The target was a bacterial 2Fe-2S ferredoxin, a small protein of a family that carries electrons on an iron-sulfur cluster. The site combined a loop region containing methionines and cysteines with an adjoining helical stretch rich in glutamate.

Target sequence: MPKITFTDRNNGDLIVDAVSGESVMQAAMLGGVSGIVAECGGSMMCATCHVYVHDDWIGRTGERNEIEEEMLESTAEPAQPNSRLSCQITMSDELDGLIVETPRSQL

The starting design, an 88-residue minibinder, met this site mainly through its first and fourth helices.

Starting sequence: DDLIVLRRVLHVQRKMVERMLRRGRISRRMARELLDAYDRIRTVVQFVEFLMRNRDRLMRGMDDLEREYFVSMLRYMRGRRDRILRNQ

In silico complex, binder last:
């Protein structure tokens, strides 16, 4: 099973198992990651699944589309070039070891 | 929080109107009307009712990505509206 590391400035790292074909957000919710709120359940309506993708991984997580770009303009913690909405990153075996950081606040 | 979701979705909807105008898919007059209407919306109920009334007009100006998002967003926001109305 591919693994994801969620780093948190306040609470340390949490490594969760993911299922290929599920989103990073889904893995976070099932793994109990406290820094992901997912107010809209991954529907890209609320920008509360915001993560910063580690620089080593950003080129492998796919590209933002225009809607994701615009939604990231509204995140509670400001988006950075390595920001993604975790509901838009689909896990696969190629992403085993993915590292993302949760922002300090999603709301 | 319905207001947070509403604000974020409205931001995307305004950007969509601006993009449709830049790409020549709607007139300047229609863009102004839509943006003025979005500026008056304060509640999820108002938002959903406006979008349902204007669905065909809005969708004609959208590309495939925009339409996919719009359909999903409207379905989601209708659910929020229904919960709000149930609690009145």

All structures and outcomes described here were computed from models of the interface, and none was measured. Each variant was compared with the working design, the best obtained up to that point. Swapped residues always belong to the binder, and the partners they touch belong to the target.

The first variant changed Val12 to Ala and Met16 to Leu. Val12 had rested against target Ile67, Glu70 and Met71, while Met16 only grazed Ile67. The predicted loss was large, and the complex could not be modelled with confidence. Alanine may have been too small to cover this largely hydrophobic patch, although Leu16 could also have contributed.

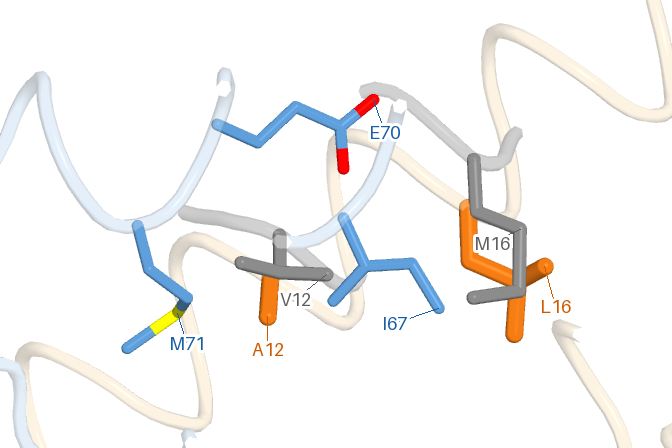
Val12 to Ala and Met16 to Leu near target Ile67, Glu70 and Met71, with old side chains in gray, new ones in orange and target residues in blue. The close-ups each come from a single predicted structure, whose polar contacts are dashed; the discussion ignores those that don't recur across predictions.

Next came Val9 to Leu and Tyr76 to Asp. Both original residues had touched target Met45, and Tyr76 also met Cys40. Predicted binding was essentially unchanged, so the starting design was retained. Both new side chains lay against Met44, and Asp76 hydrogen-bonded to Ser43, perhaps offsetting binder Arg8's lost contact with Cys46.

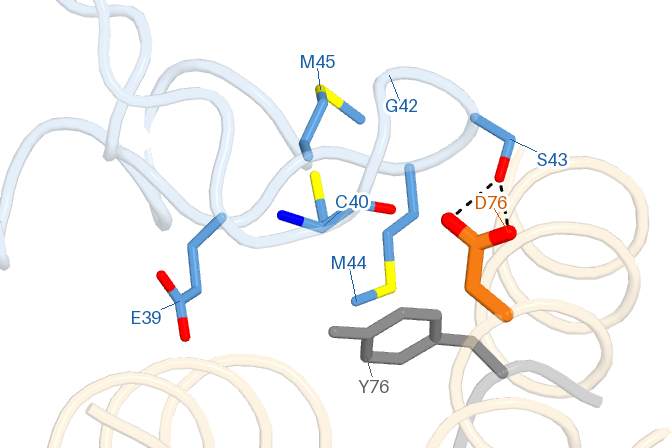
Tyr76 to Asp beside target Cys40, Ser43, Met44 and Met45.

Lys15 to Glu was paired with Ser72 to Arg. The lysine had lain along target Glu70, and the serine scarcely reached Met45. This variant was predicted to bind far more weakly and had no reliable placement. Repulsion between the new glutamate and Glu70 was a plausible cause, as was crowding by the arginine.

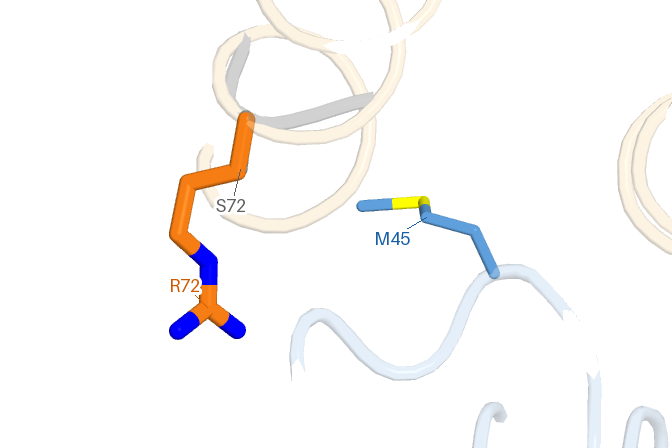
Ser72 to Arg near target Met45, overlaid on the earlier design's pose.

Another variant combined Asp1 to Ser with Val5 to Ile. Asp1 had formed a backbone hydrogen bond with target Glu39, and Val5 brushed Glu39, Met45 and Cys46. A predicted gain made this the working design. Ile5 now packed against Glu39 and Cys46, while Ser1 hardly touched Glu39. Fuller packing, the removal of a negative charge near a glutamate, or both may have helped.

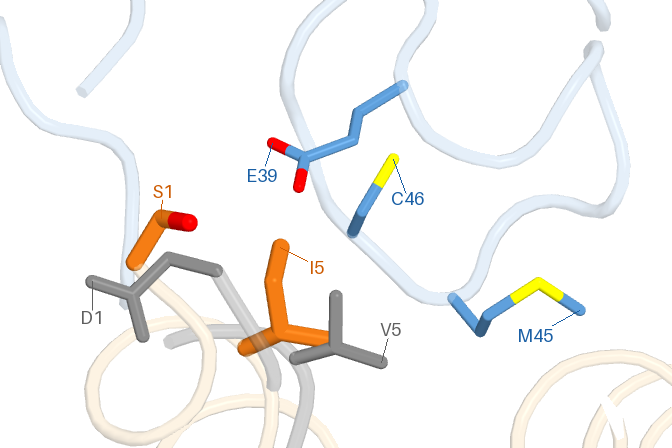
Val5 to Ile and Asp1 to Ser beside target Glu39, Met45 and Cys46.

Val12 to Trp and Arg23 to Asn then altered the contact with target Ile67, Glu70 and Met71 and a salt bridge to target Glu66, respectively. Predicted binding fell sharply, and the pose was uncertain. Tryptophan may have overfilled the space that valine occupied, and asparagine could not supply arginine's charge.

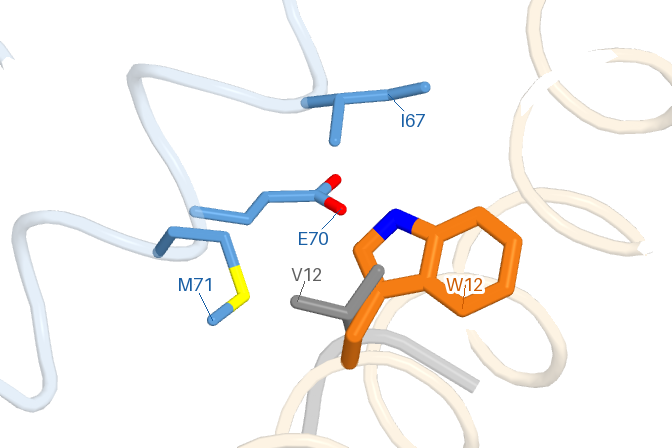
Val12 to Trp among target Ile67, Glu70 and Met71.

Ile5 to Phe was tested with Arg23 to His, replacing the residue against target Glu39 and Cys46 and, again, the bridge to target Glu66. The variant was predicted to bind more weakly. Phe5 kept only Cys46, and His23 found no stable partner, probably being too short and too seldom charged to stand in for arginine.

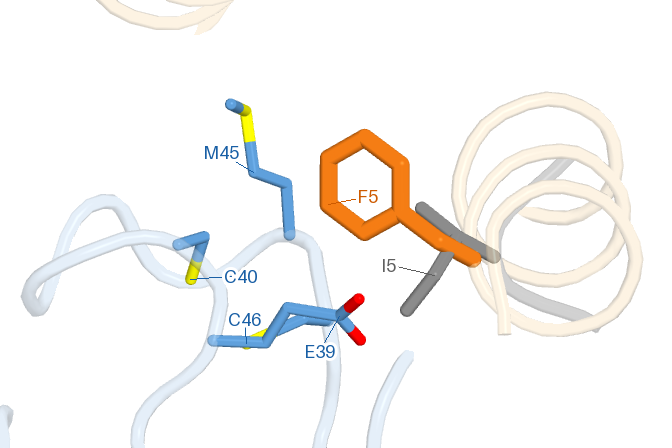
Ile5 to Phe near target Glu39, Cys40, Met45 and Cys46.

The swaps His11 to Asn and Arg19 to Tyr followed. His11 had touched target Glu70 and hydrogen-bonded to Glu73, while Arg19 made salt bridges to both Glu66 and Glu70. A large predicted loss resulted, with no dependable model of the complex. The two swaps together may have left the acidic helix short of complementary partners.

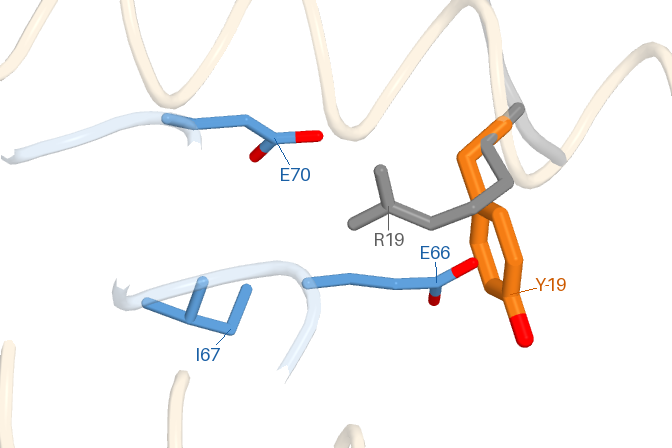
Arg19 to Tyr near target Glu66, Ile67 and Glu70, overlaid on the earlier design's pose.

Val9 to Asn and Arg80 to Lys changed a residue resting on target Met45 and one salt-bridged to Glu39. This variant was predicted to bind more tightly and became the working design. Asn9 still touched Met45 and added a hydrogen bond to its backbone, while Lys80 preserved the bridge. Binder Arg8 also gained a bond to the backbone of target Ala47. The added hydrogen bonds were a likely benefit, though neither swap was tested alone.

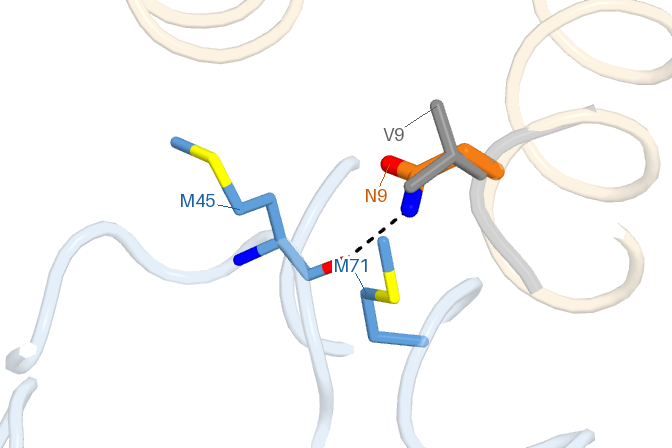
Val9 to Asn near target Met45 and Met71.

On the fourth helix, Leu65 to Val accompanied Met73 to Gln. The leucine had covered target Asn65 and Ile67, and the methionine had met Met45. The outcome was a predicted loss. Val65 made no lasting contact, apparently for lack of reach, while Gln73 still touched Met45 but offered it a more polar surface.

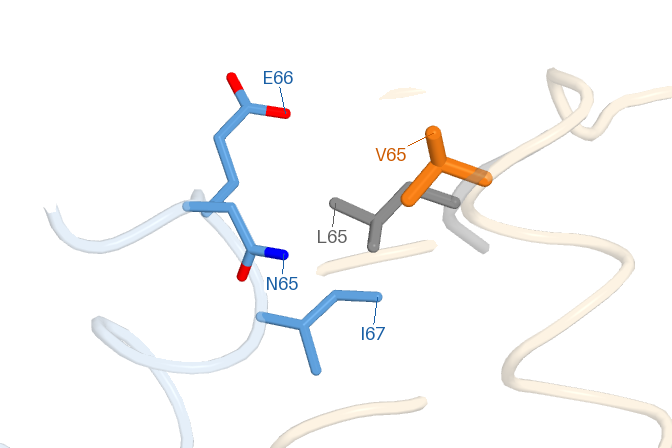
Leu65 to Val opposite target Asn65, Glu66 and Ile67.

Leu65 to Phe was then combined with Ser72 to Asn, changing the same contact with target Asn65 and Ile67 and a marginal one with Met45. Predicted binding stayed about level, and the variant was set aside. Phe65 kept both partners, and Asn72 remained peripheral. Binder Tyr69 gained packing and a backbone hydrogen bond with target Met44, but losses elsewhere, including binder Val12's contact with Ile67, may have cancelled the benefit.

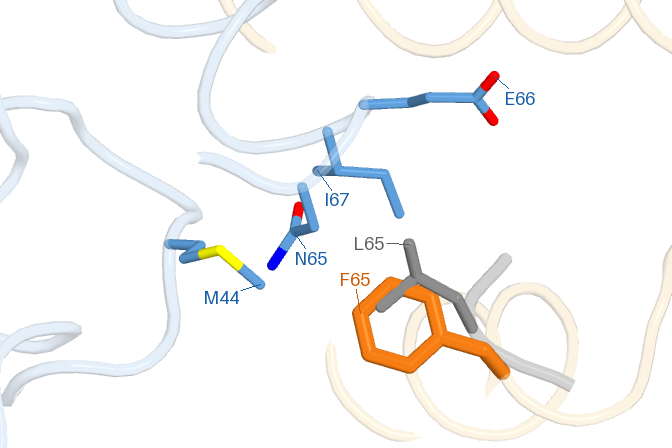
Leu65 to Phe beside target Met44, Asn65, Glu66 and Ile67.

Arg19 to Tyr returned alongside Lys80 to Ile. The arginine had bridged to target Glu66 and Glu70, and the lysine to Glu39. Binding was predicted to be much weaker, and the binder's position was unresolved. Neutralizing both residues probably removed electrostatic attraction on two sides of the site.

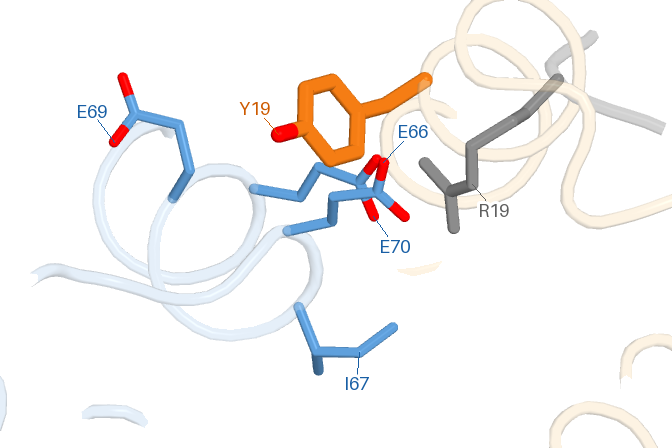
Arg19 to Tyr near target Glu66, Ile67 and Glu70, superposed on the earlier design's pose.

Leu65 to Phe was also tried with Met73 to Leu, at the contacts with target Asn65 and Ile67 and with Met45, respectively. This pair brought a predicted gain and was carried into the working design. Both residues kept their partners, and the surrounding contacts changed as in the earlier Phe65 variant. That comparison suggested that Leu73 suited the hydrophobic Met45, although Asn72 could have masked a benefit of Phe65 before. The contacts alone did not explain the difference.

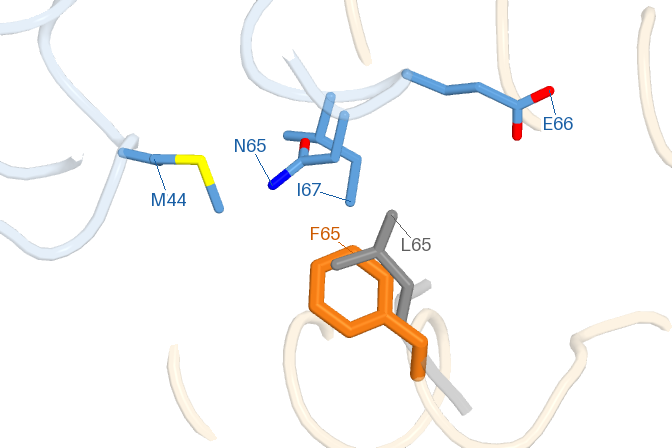
Leu65 to Phe with target Met44, Asn65, Glu66 and Ile67.

Lys15 to Val and Lys80 to Met replaced lysines that had lain on target Glu70 and bridged to Glu39. The predicted loss was large. Val15 had no consistent partner, Met80 barely reached Glu39, and the binder shifted, bringing its Met16 onto target Glu70 and Met71. The two positive charges had perhaps helped to hold the earlier alignment.

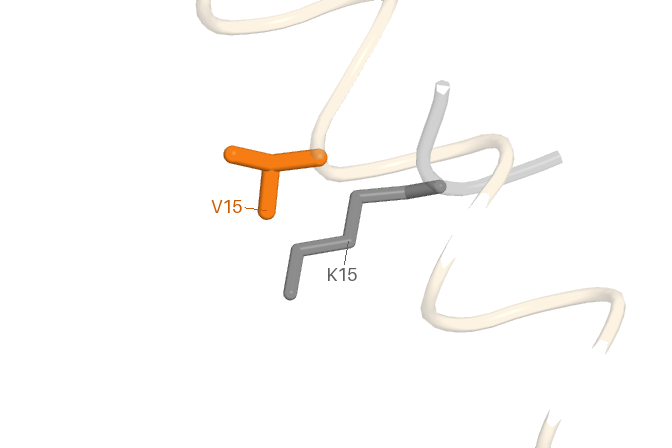
Lys15 to Val, with the old binder laid onto the new pose and no target residue near enough to be drawn.

A further variant made the swaps Arg19 to Met and Phe65 to Met. Arg19 had paired with target Glu66 and Glu70, and Phe65 had covered Asn65 and Ile67. It was predicted to bind far more weakly. Met19 only skimmed Glu66, suggesting that length without charge was insufficient, and the flexible Met65 settled on no partner.

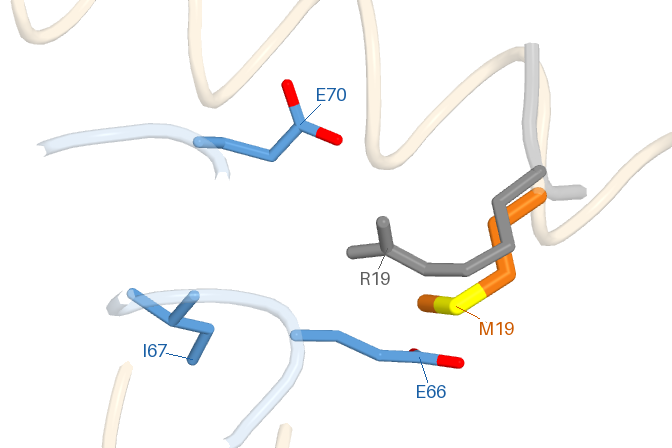
Arg19 to Met facing target Glu66, Ile67 and Glu70.

Ile5 to Val was joined by Glu66 to Lys. Ile5 had been touching target Glu39 and Cys46, while the binder's Glu66 sat close to the like-charged Glu66 of the target. Predicted binding dropped steeply. Lys66 formed a salt bridge with that glutamate, and Val5 kept Cys46 but lost Glu39. Reduced packing may have contributed, but the contacts did not account for so large a loss.

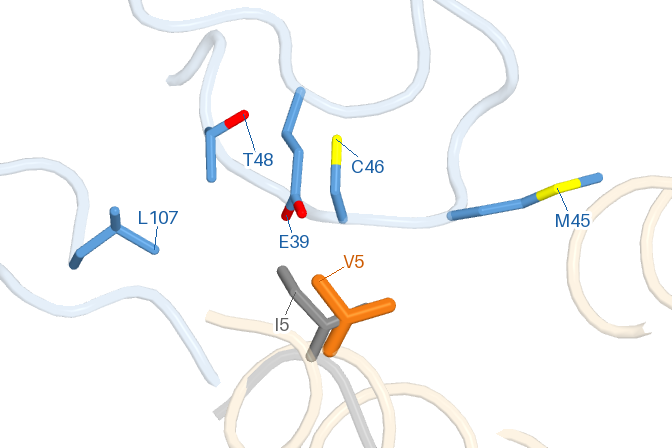
Ile5 to Val near target Glu39, Met45, Cys46 and Leu107.

Arg8 to Leu was made together with Arg19 to His. Arg8 had hydrogen-bonded to the backbone of target Cys46, Ala47, Ser74 and Gln106, and Arg19 had bridged Glu66 and Glu70. The result was a large predicted loss without a trustworthy pose. A leucine side chain cannot donate hydrogen bonds and histidine is mostly neutral, so both anchors were probably compromised.

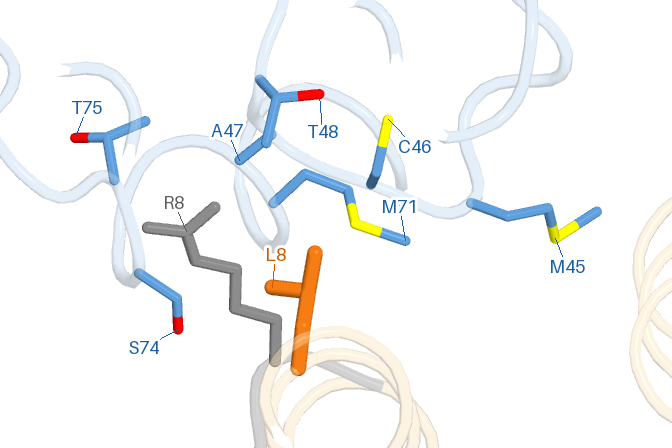
Arg8 to Leu among target Cys46, Ala47, Met71 and Ser74.

Arg19 to His was also paired with Ser72 to Trp, changing the partner of target Glu66 and Glu70 and the small residue near Met45. Much weaker binding was predicted, again with an uncertain pose. Loss of the salt bridges would fit every Arg19 variant, though tryptophan may also have been too bulky at position 72.

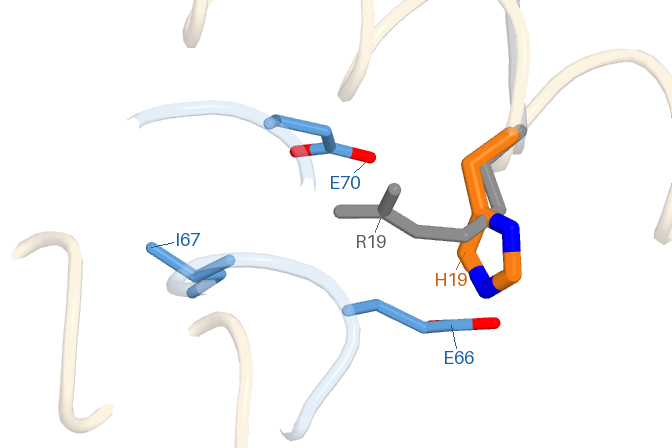
Arg19 to His near target Glu66, Ile67 and Glu70, overlaid on the earlier design's pose.

The best design overall thus carried Asp1 to Ser, Val5 to Ile, Val9 to Asn, Leu65 to Phe, Met73 to Leu and Arg80 to Lys. It was predicted to bind far more tightly than the starting design, and its interface was modelled with confidence.

Final sequence: SDLIILRRNLHVQRKMVERMLRRGRISRRMARELLDAYDRIRTVVQFVEFLMRNRDRLMRGMDDFEREYFVSLLRYMRGKRDRILRNQ

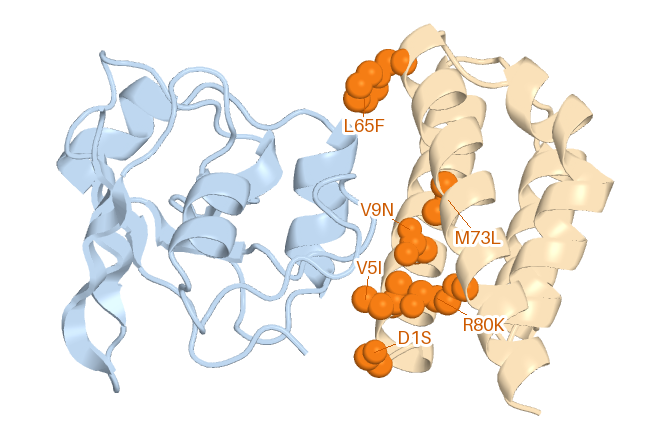
The final complex, with the target in pale blue, the binder in pale orange and the side chains that differ from the start as orange spheres.

Because swaps came in pairs, preferences at single positions remained inferences. The predictions favored long, positively charged binder residues facing the target's glutamates: Arg19 between Glu66 and Glu70, Arg23 at Glu66, Lys15 along Glu70, and lysine or arginine at position 80 opposite Glu39. They also favored Arg8 and Asn9 as hydrogen-bond partners for the target backbone, with His11 retained beside target Glu73.

Around these polar anchors, the models preferred closely fitted hydrophobic side chains on the binder: isoleucine at position 5 against Cys46, valine at 12 against Met71, leucine or phenylalanine at 65 over Ile67, and leucine at 73 against Met45. Binder Tyr69 and Tyr76 completed the packing on the target loop, although Tyr76 appeared replaceable. The predictions argued against removing the basic anchors, shrinking or greatly enlarging position 12, shortening position 65 and placing bulk at 72. Even a new salt bridge from binder position 66 did not ensure a predicted gain.